Mutating a nanobody against a family I36 peptidase inhibitor

The target is a peptidase inhibitor of family I36 from Nonomuraea.

Target sequence: MNLSRSTAVALAAIAMTGPLLSTAGPAAARSASAWNCTSLSGSSDSTSDKGGRDVWAECHKGNEWVRAYFRAYKETLELEDHHGSDPNSVVAYLTVAGVGTARFEGAGLRDRSYDEGKAVSVKVCTSDSSTKVCHTQGGGRT

Starting nanobody, numbered sequentially along the chain: EVQLVESGGGVVQPGGSLRLSCVASRITSSLDQMAWYRQTPGNQRDWLATIYSNDITFYADSVKGRFTVSRDNAKNTVYLQMNSLRPEDTALYYCRDRIHDYWGQGTLVTVSS

Computed backbone of the complex, before any changes:
């Protein structure tokens, strides 16, 4: 049961034009298929918690994205997972100076209580898998 | 303080269109990380679309191809154009400033025959 033989004849004709395969798609596909974790990540002064600083790590690829957002006000971490092509959950790590690192898996809003004035960084990973892409963003403060 | 006012909601038949507006006051001249959400009773707010100041946009799978987010910095306004509306699009629609974590009061969209 090997019906691919008649398909192989047609593919052989396409294969003979294989060296002329346009590179237009690869350049665009590589740009669209690569995760960008820097252009939309950042930190800023909190408008609601004087002296505090928010920090967020965001990775995107095409229309897919994941984000971990620490807000100094009420000390919340918001995890968003719009990586629908990967069934594994987004993962984030919240690191607070003098306290340590907490791991969070899956979208949702969390809150924790910390002493004020501690440096904060967040790390977001696109999934809980060996092929994940991660980014750490600093500049937060409780 | 940031103030966001949504408008443009209403009643429309399935397959119809609406354009929502979100006018922002006291925000910088380049609207950044502005997003639309919607909420049905008893549920969490669902993200729909985000627009960044560099014109990068993202859409939830449920609305991609039907909804378009845009902005007009001169008017301090973000828009959500909603086409091919379905009964499941019935919700209270919110604009959010994701940097300052401020929400508008919402505008109701009802899609029913």
């Amino acid at each position: 049961m090997n019906l691919s033989r008649s398909t192989a004849v047609a593919l052989a004709a396409i294969a003979m034009t294989g060296p002329l395969l346009s590179t237009a798609g690869p350049a665009a596909a590589r740009s669209a298929s690569a995760w960008n974790c820097t252009s939309l990540s950042g930190s800023s002064d909190s408008t609601s918690d004087k002296g505090g600083r928010d920090v967020w790590a965001e990775c995107h690829k095409g229309n897919e994205w994941v984000r971990a957002y620490f807000r100094a006000y009420k000390e919340t971490l918001e995890l968003e997972d719009h990586h629908g092509s990967d069934p594994n959950s987004v993962v984030a790590y919240l690191t607070v100076a003098g306290v340590g690192t907490a791991r969070f898996e899956g979208a949702g809003l969390r809150d924790r209580s910390y002493d004020e004035g501690k440096a904060v960084s967040v790390k977001v990973c696109t999934s809980d898998s060996s092929t994940k892409v991660c980014h750490t963003q600093g500049g937060g403060r409780t | 303080e940031v103030q966001l006012v949504e408008s443009g909601g209403g009643v429309v038949q399935p397959g119809g269109s609406l354009r929502l507006s979100c006018v922002a006051s006291r925000i910088t001249s380049s609207l950044d990380q502005m997003a639309w959400y919607r909420q049905t009773p008893g549920n969490q707010r669902d993200w729909l679309a985000t627009i960044y100041s560099n014109d990068i946009t993202f859409y939830a799978d449920s609305v991609k191809g039907r909804f378009t987010v845009s902005r007009d910095n001169a008017k301090n306004t973000v828009y959500l154009q909603m086409n091919s509306l379905r009964p499941e699009d019935t919700a209270l629609y919110y604009c959010r400033d994701r940097i300052h974590d401020y929400w508008g009061q919402g505008t109701l969209v009802t899609v029913s025959s």

All structures and binding effects described here are predicted by computation, and none is measured in a laboratory.

Round 1 makes Y52W and F58A in the nanobody's CDR2. Tyr52 rests against target Leu40 and hydrogen-bonds to target Glu58, while Phe58 covers target Leu40, His60, Asn63 and Trp65. How does the variant compare with the baseline, the best design so far?

It is predicted to bind worse, so the starting design remains the baseline. No reliable bound structure emerges, and the effects of the two mutations cannot be separated.

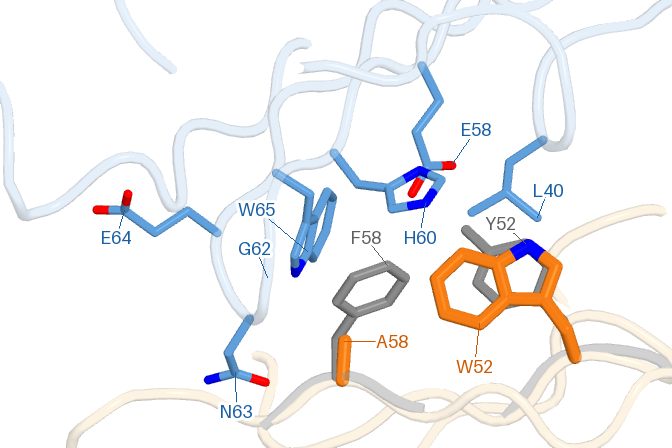
F58A and Y52W are laid onto the earlier pose near target Leu40, Glu58, His60 and Trp65, with old side chains gray, new ones orange and target residues blue. The close-ups each come from a single predicted structure, whose polar contacts are dashed; the text goes by what most predictions agree on, which may be fewer bonds.

Round 2 tries F58W, enlarging the ring that lies against target Leu40, His60, Asn63 and Trp65. Would this count as affinity maturation?

No, predicted affinity erodes, and the mutation is dropped. The variant cannot be placed with confidence, but the larger indole may fit this patch poorly.

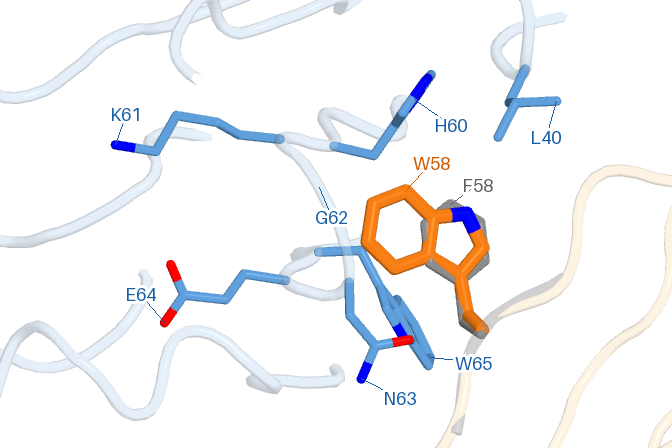
F58W is overlaid on the earlier pose beside target Leu40, His60, Asn63 and Trp65.

Round 3 makes Y52F, which keeps the ring next to target Leu40 and removes the hydroxyl that bonds to target Glu58. Would binding be weaker or stronger?

Weaker, according to the prediction, and the baseline stands. The new contacts are uncertain, but since only the hydroxyl differs, its hydrogen bond probably matters.

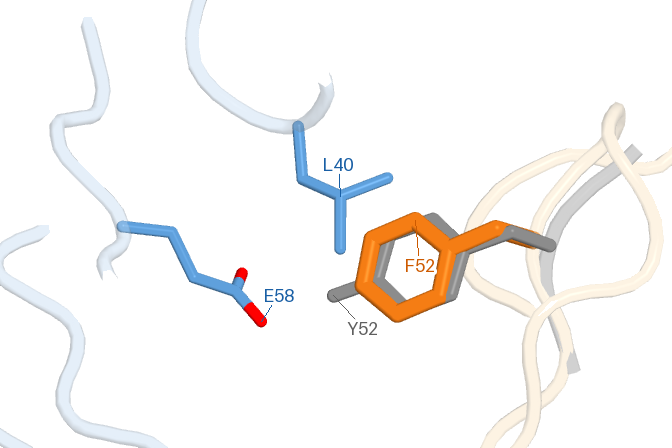
Y52F is shown with target Leu40 and Glu58.

Round 4 pairs F58A with R96Q. Phe58 covers the patch around target Leu40, and Arg96 in CDR3 forms a salt bridge with target Glu78 while lying near the like charge of target Arg71. Is there reason to worry about binding?

Yes, it is predicted to worsen, and the pair is discarded. No dependable pose is found. Losing the ring, the salt bridge or both could be responsible.

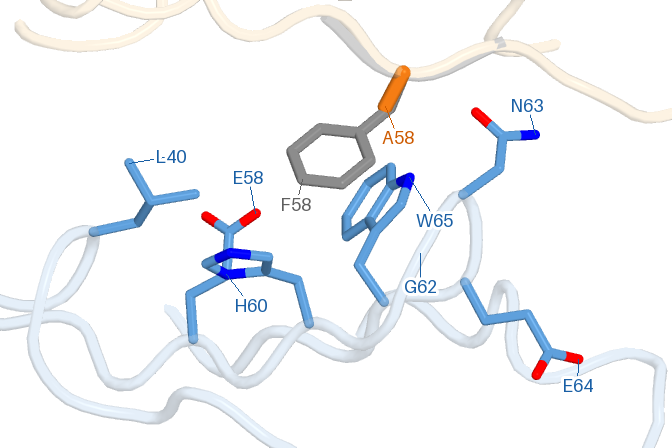
F58A is laid onto the earlier pose near target Leu40, His60, Asn63 and Trp65.

Round 5 tries I99T in CDR3, where Ile99 makes backbone hydrogen bonds with target Tyr69 and Arg71. Does it improve complementarity?

No, modelled binding worsens, and the baseline is unchanged. The variant has no clear pose. Threonine could make the same backbone bonds, so those contacts do not explain the loss.

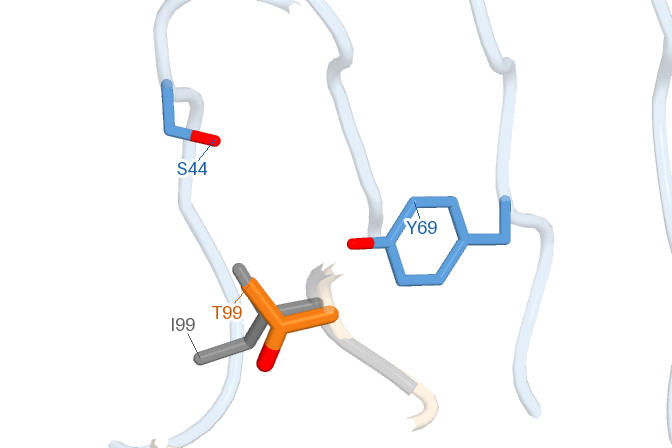
I99T appears with target Ser44 and Tyr69.

Round 6 combines L31N in CDR1 with H100Q in CDR3. Leu31 has no steady contact with the target, and His100 leans on target Thr47. Keep or toss?

Keep: predicted binding improves, and this becomes the baseline. Gln100 stays against target Thr47 and adds a hydrogen bond to it, while the binder's Asn31 and Ile99 both now touch target Trp56. A flexible amide plausibly suits the threonine hydroxyl, though either mutation could account for the gain.

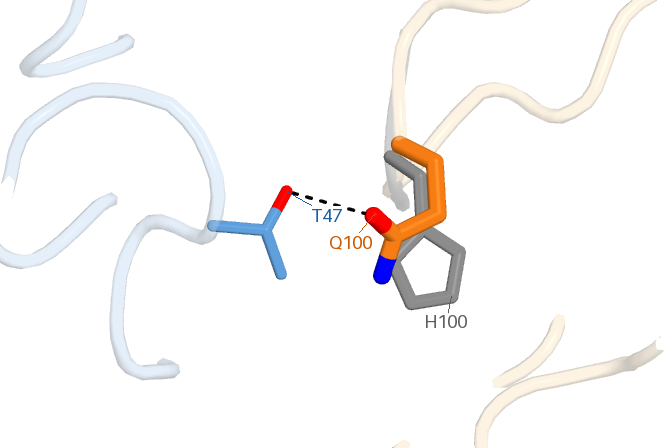
H100Q is shown beside target Thr47.

Round 7 makes Y52W and I99T. Tyr52 contacts target Leu40 and Glu58, and Ile99 now lies against target Trp56 with a backbone bond to target Arg71. How does the variant compare with the baseline?

It is predicted to bind far worse and is set aside, with no trustworthy pose. Tryptophan lacks the tyrosine hydroxyl and threonine offers less nonpolar surface than isoleucine, so both may contribute.

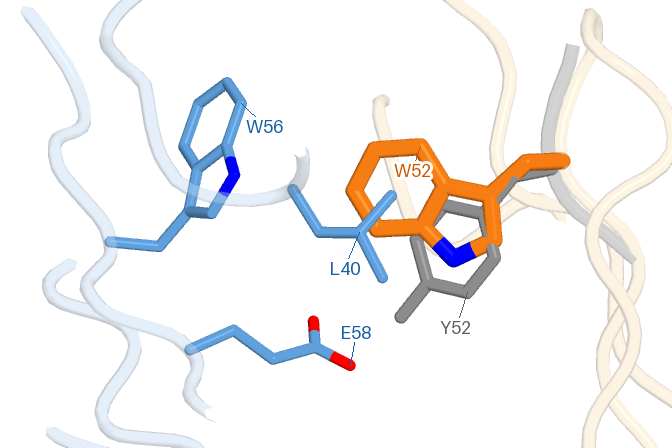
Y52W is overlaid on the earlier pose near target Leu40, Trp56 and Glu58.

Round 8 introduces R98P and D101L in CDR3. Arg98 forms a salt bridge with target Glu80 and a backbone bond with target Arg71, and presses against the like-charged target Arg67. Asp101 touches target Arg71 and forms a salt bridge with it. Would this pair mature affinity?

No, computed affinity falls sharply, and the baseline stays. No bound arrangement is convincing. Removing two salt bridges at once may cost more than this version of the loop can recover.

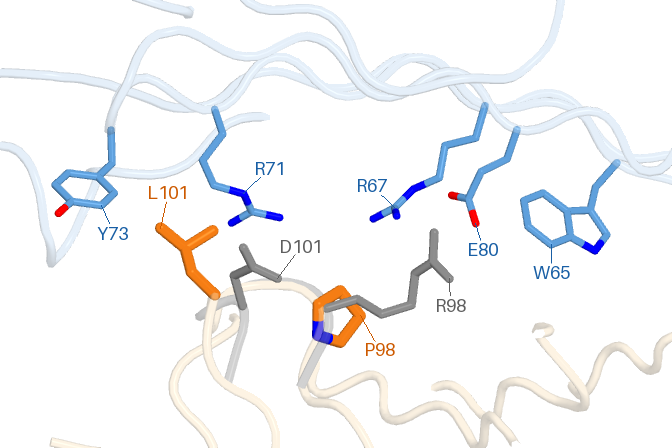
R98P and D101L are laid onto the earlier pose near target Arg67, Arg71, Tyr73 and Glu80.

Round 9 applies I99T alone to the current baseline, where Ile99 touches target Trp56 and has a backbone bond with target Arg71. Would binding be weaker or stronger?

Much weaker, the prediction says, so Ile99 stays. The pose is again uncertain, but the smaller, more polar side chain may give up useful packing against the tryptophan.

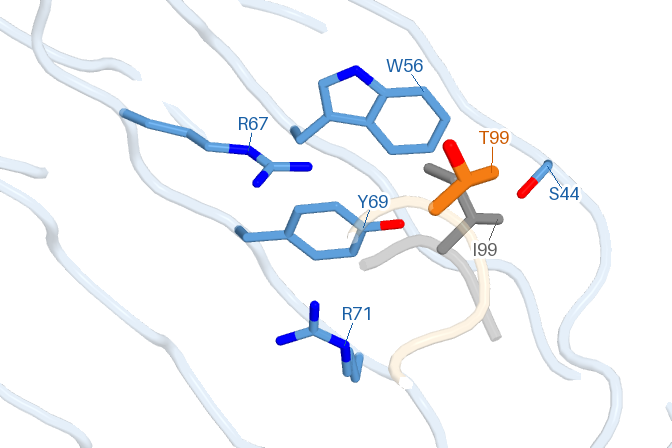
I99T is shown among target Trp56, Arg67, Tyr69 and Arg71.

Round 10 joins I99T with D101L. Ile99 sits against target Trp56, and Asp101 pairs with the charge of target Arg71. Should one fear for binding?

No, it is predicted to improve greatly, and both mutations enter the baseline. Leu101 nestles against target Tyr73, Lys74 and Leu109, while Thr99 touches target Tyr69 and keeps the backbone bond with target Arg71. The binder's Tyr37 gains a hydrogen bond to target Glu80, and its Tyr102 meets target Tyr73. In CDR2, Ile56 leaves target Leu40, and Phe58 trades target Asn63 and Trp65 for Gly62.

This variant differs from that of round 9 only by D101L, so leucine makes the difference when Thr99 is present. Covering a largely nonpolar patch probably repays the lost salt bridge.

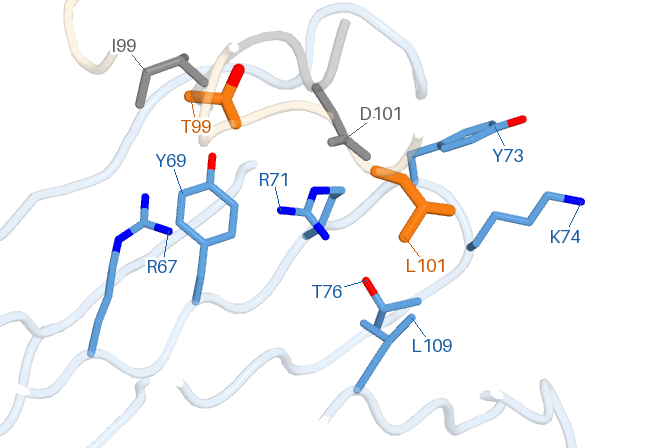
I99T and D101L appear with target Tyr69, Arg71, Tyr73, Lys74 and Leu109.

Round 11 makes Y59L in CDR2, where Tyr59 has a backbone hydrogen bond with target Asn63. Does the fit improve?

No, predicted binding is about the same, and Tyr59 is retained. Leu59 makes the same bond, although the binder's Phe58 loses touch with target Gly62. A contact made through the backbone probably depends little on the side chain.

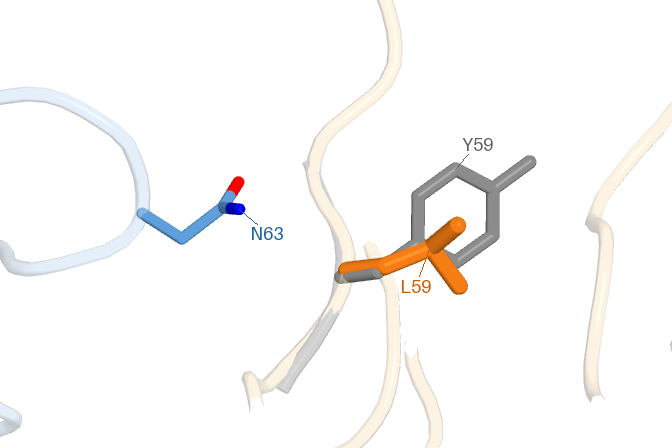
Y59L is shown next to target Asn63.

Round 12 tries R98P alone. In the current baseline, Arg98 forms a salt bridge with target Glu58, has backbone bonds with target Arg67 and Arg71, and lies against that same positively charged Arg67. Keep or toss?

Keep: modelled binding improves, giving a new baseline. Pro98 rests on target Arg67 and Tyr69 and retains the bond with target Arg71. The binder's Asn31, Tyr37 and Leu101 gain packing against target Trp56, Glu80 and Thr76 respectively, while its Thr99 and Tyr102 lose theirs against target Tyr69 and Tyr73. Proline may relieve charge repulsion and stiffen the loop.

The round 8 variant differs from this one only in having Ile99. Threonine is therefore favored alongside Pro98 and Leu101, perhaps because it lets the loop settle differently.

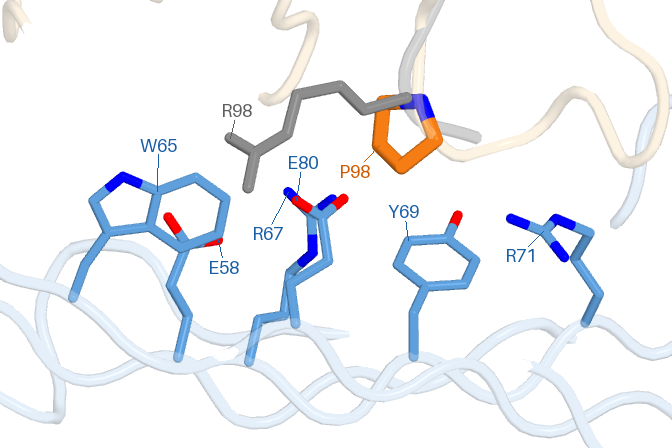
R98P appears with target Glu58, Arg67, Tyr69, Arg71 and Glu80.

Round 13 makes D55G and T57I, at two CDR2 positions with no steady target contact. How does the variant compare with the baseline?

It is predicted to bind comparably, and neither mutation is adopted. The new residues also stay clear of the target, which probably explains the flat result. The binder's Asn31 loses contact with target Trp56 at no evident cost.

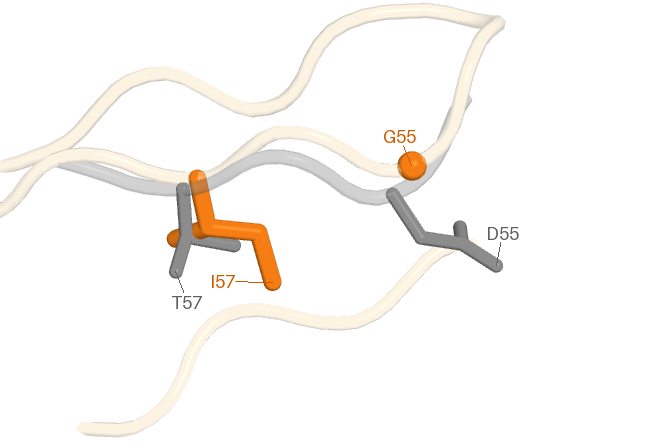
T57I and D55G are shown with no target residue near enough to draw.

Round 14 combines Q33P with T57I. Gln33 in CDR1 hydrogen-bonds to target Arg67, and Thr57 has no lasting contact. Is this an affinity-maturing change?

No, predicted affinity stays flat, and the baseline holds. Pro33 only grazes target Arg67 and Ile57 remains out of contact, suggesting that the glutamine's hydrogen bond is dispensable here.

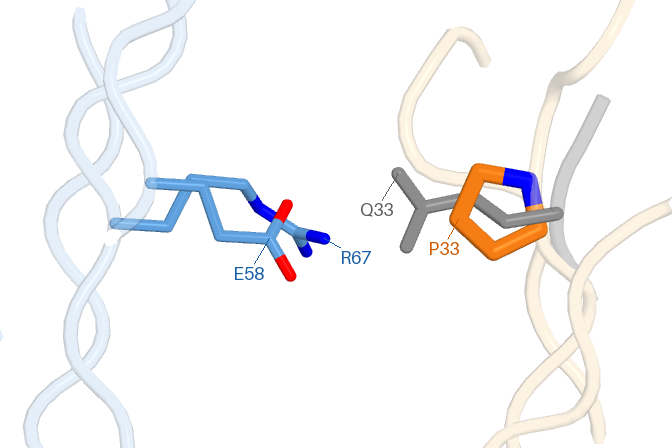
Q33P is shown with target Glu58 and Arg67.

Round 15 makes N31S and P98T. Asn31 touches target Trp56, while Pro98 lies on target Arg67 and Tyr69 with a backbone bond to target Arg71. Would binding be weaker or stronger?

It is expected to be far weaker, and the pair is rejected. No reliable pose emerges. Losing proline's rigidity is a plausible cause, but Ser31 may share the responsibility.

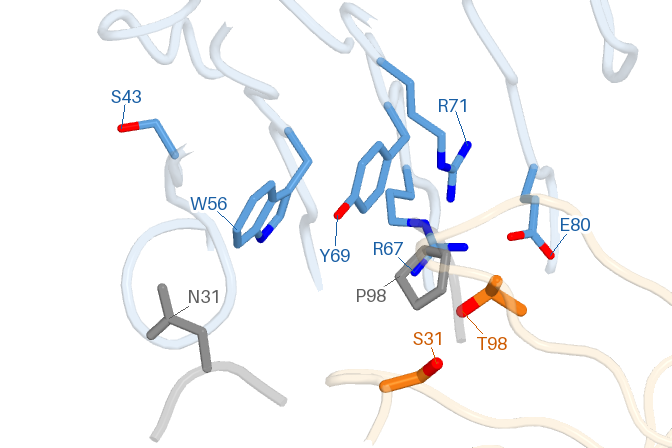
P98T and N31S appear among target Trp56, Arg67, Tyr69 and Arg71.

Round 16 tries T28S in CDR1, where Thr28 makes no consistent contact with the target. Is binding at risk?

No, the prediction leaves it about level, and Thr28 stays. Ser28 just brushes target Thr47, and the binder's Asn31 slips off target Trp56. Position 28 seems too peripheral for one methyl group to matter.

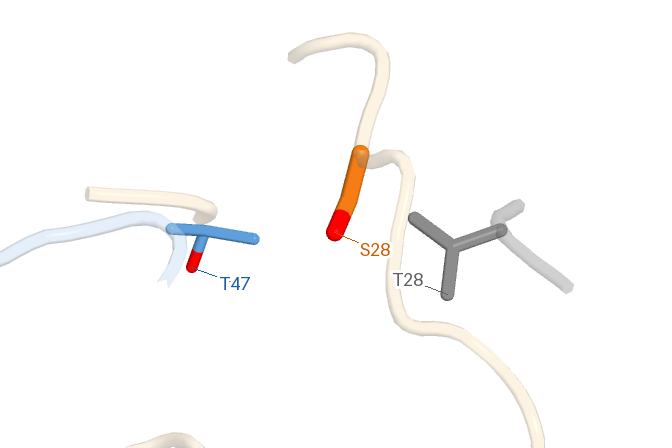
T28S is shown near target Thr47, with the old binder laid onto the new pose.

Round 17 pairs N31Q with Y52F. Asn31 touches target Trp56, and Tyr52 rests on target Leu40 while hydrogen-bonding to target Glu58 and His60. Does complementarity improve?

No, computed binding is far worse, and the baseline is kept. The nanobody shifts on the target, Gln31 finds no steady partner, and Phe52 scarcely reaches target Leu40. The missing hydroxyl is a likely contributor, given round 3, although this pair does not isolate it.

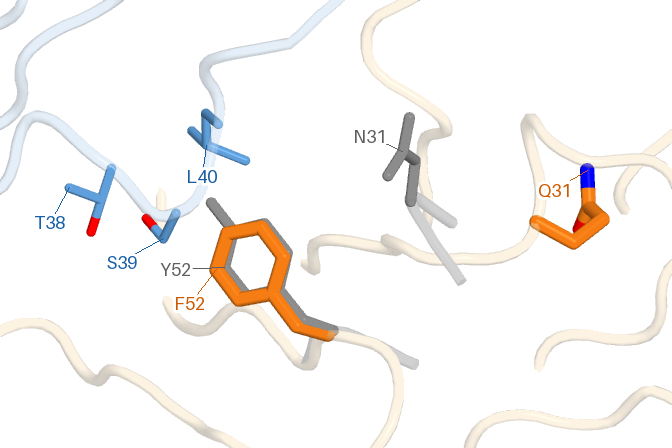
Y52F and N31Q are shown with target Thr38, Ser39 and Leu40, with the old binder laid onto the new pose.

The best design overall comes from round 12 and carries L31N, R98P, I99T, H100Q and D101L. It is predicted to bind far better than the starting nanobody, and its interface is modelled with confidence.

Final sequence: EVQLVESGGGVVQPGGSLRLSCVASRITSSNDQMAWYRQTPGNQRDWLATIYSNDITFYADSVKGRFTVSRDNAKNTVYLQMNSLRPEDTALYYCRDPTQLYWGQGTLVTVSS

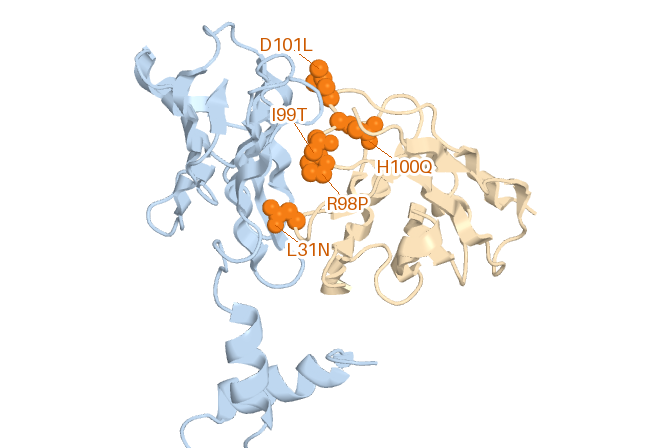
The whole final complex is shown with the target pale blue, the binder pale orange and the side chains that differ from the start as orange spheres.

Against this target, the predictions favor a CDR3 that combines nonpolar packing with backbone hydrogen bonds to target Arg71. That means proline at 98 against target Arg67 and Tyr69, leucine at 101 against target Tyr73, Lys74, Thr76 and Leu109, and threonine at 99 to accompany them. These residues depend on one another: Thr99 fares poorly without Leu101, and Pro98 with Leu101 fares poorly without Thr99. The amides Asn31 and Gln100 are favored as a pair, and Arg96 supplies a salt bridge to target Glu78, though its worth is never tested alone.

In CDR2, the predictions favor tyrosine at 52, with its hydroxyl available to target Glu58 and His60, and phenylalanine at 58 beside target Leu40. The framework aromatics Tyr37, against target Glu80, and Trp47, against target Trp65 and His82, extend the modelled interface but are never varied. The mutations tried at binder positions 28, 33, 55, 57 and 59 make little predicted difference. The changes to avoid are removing the Tyr52 hydroxyl, enlarging or probably shrinking Phe58, and breaking up the combination of Pro98, Thr99 and Leu101.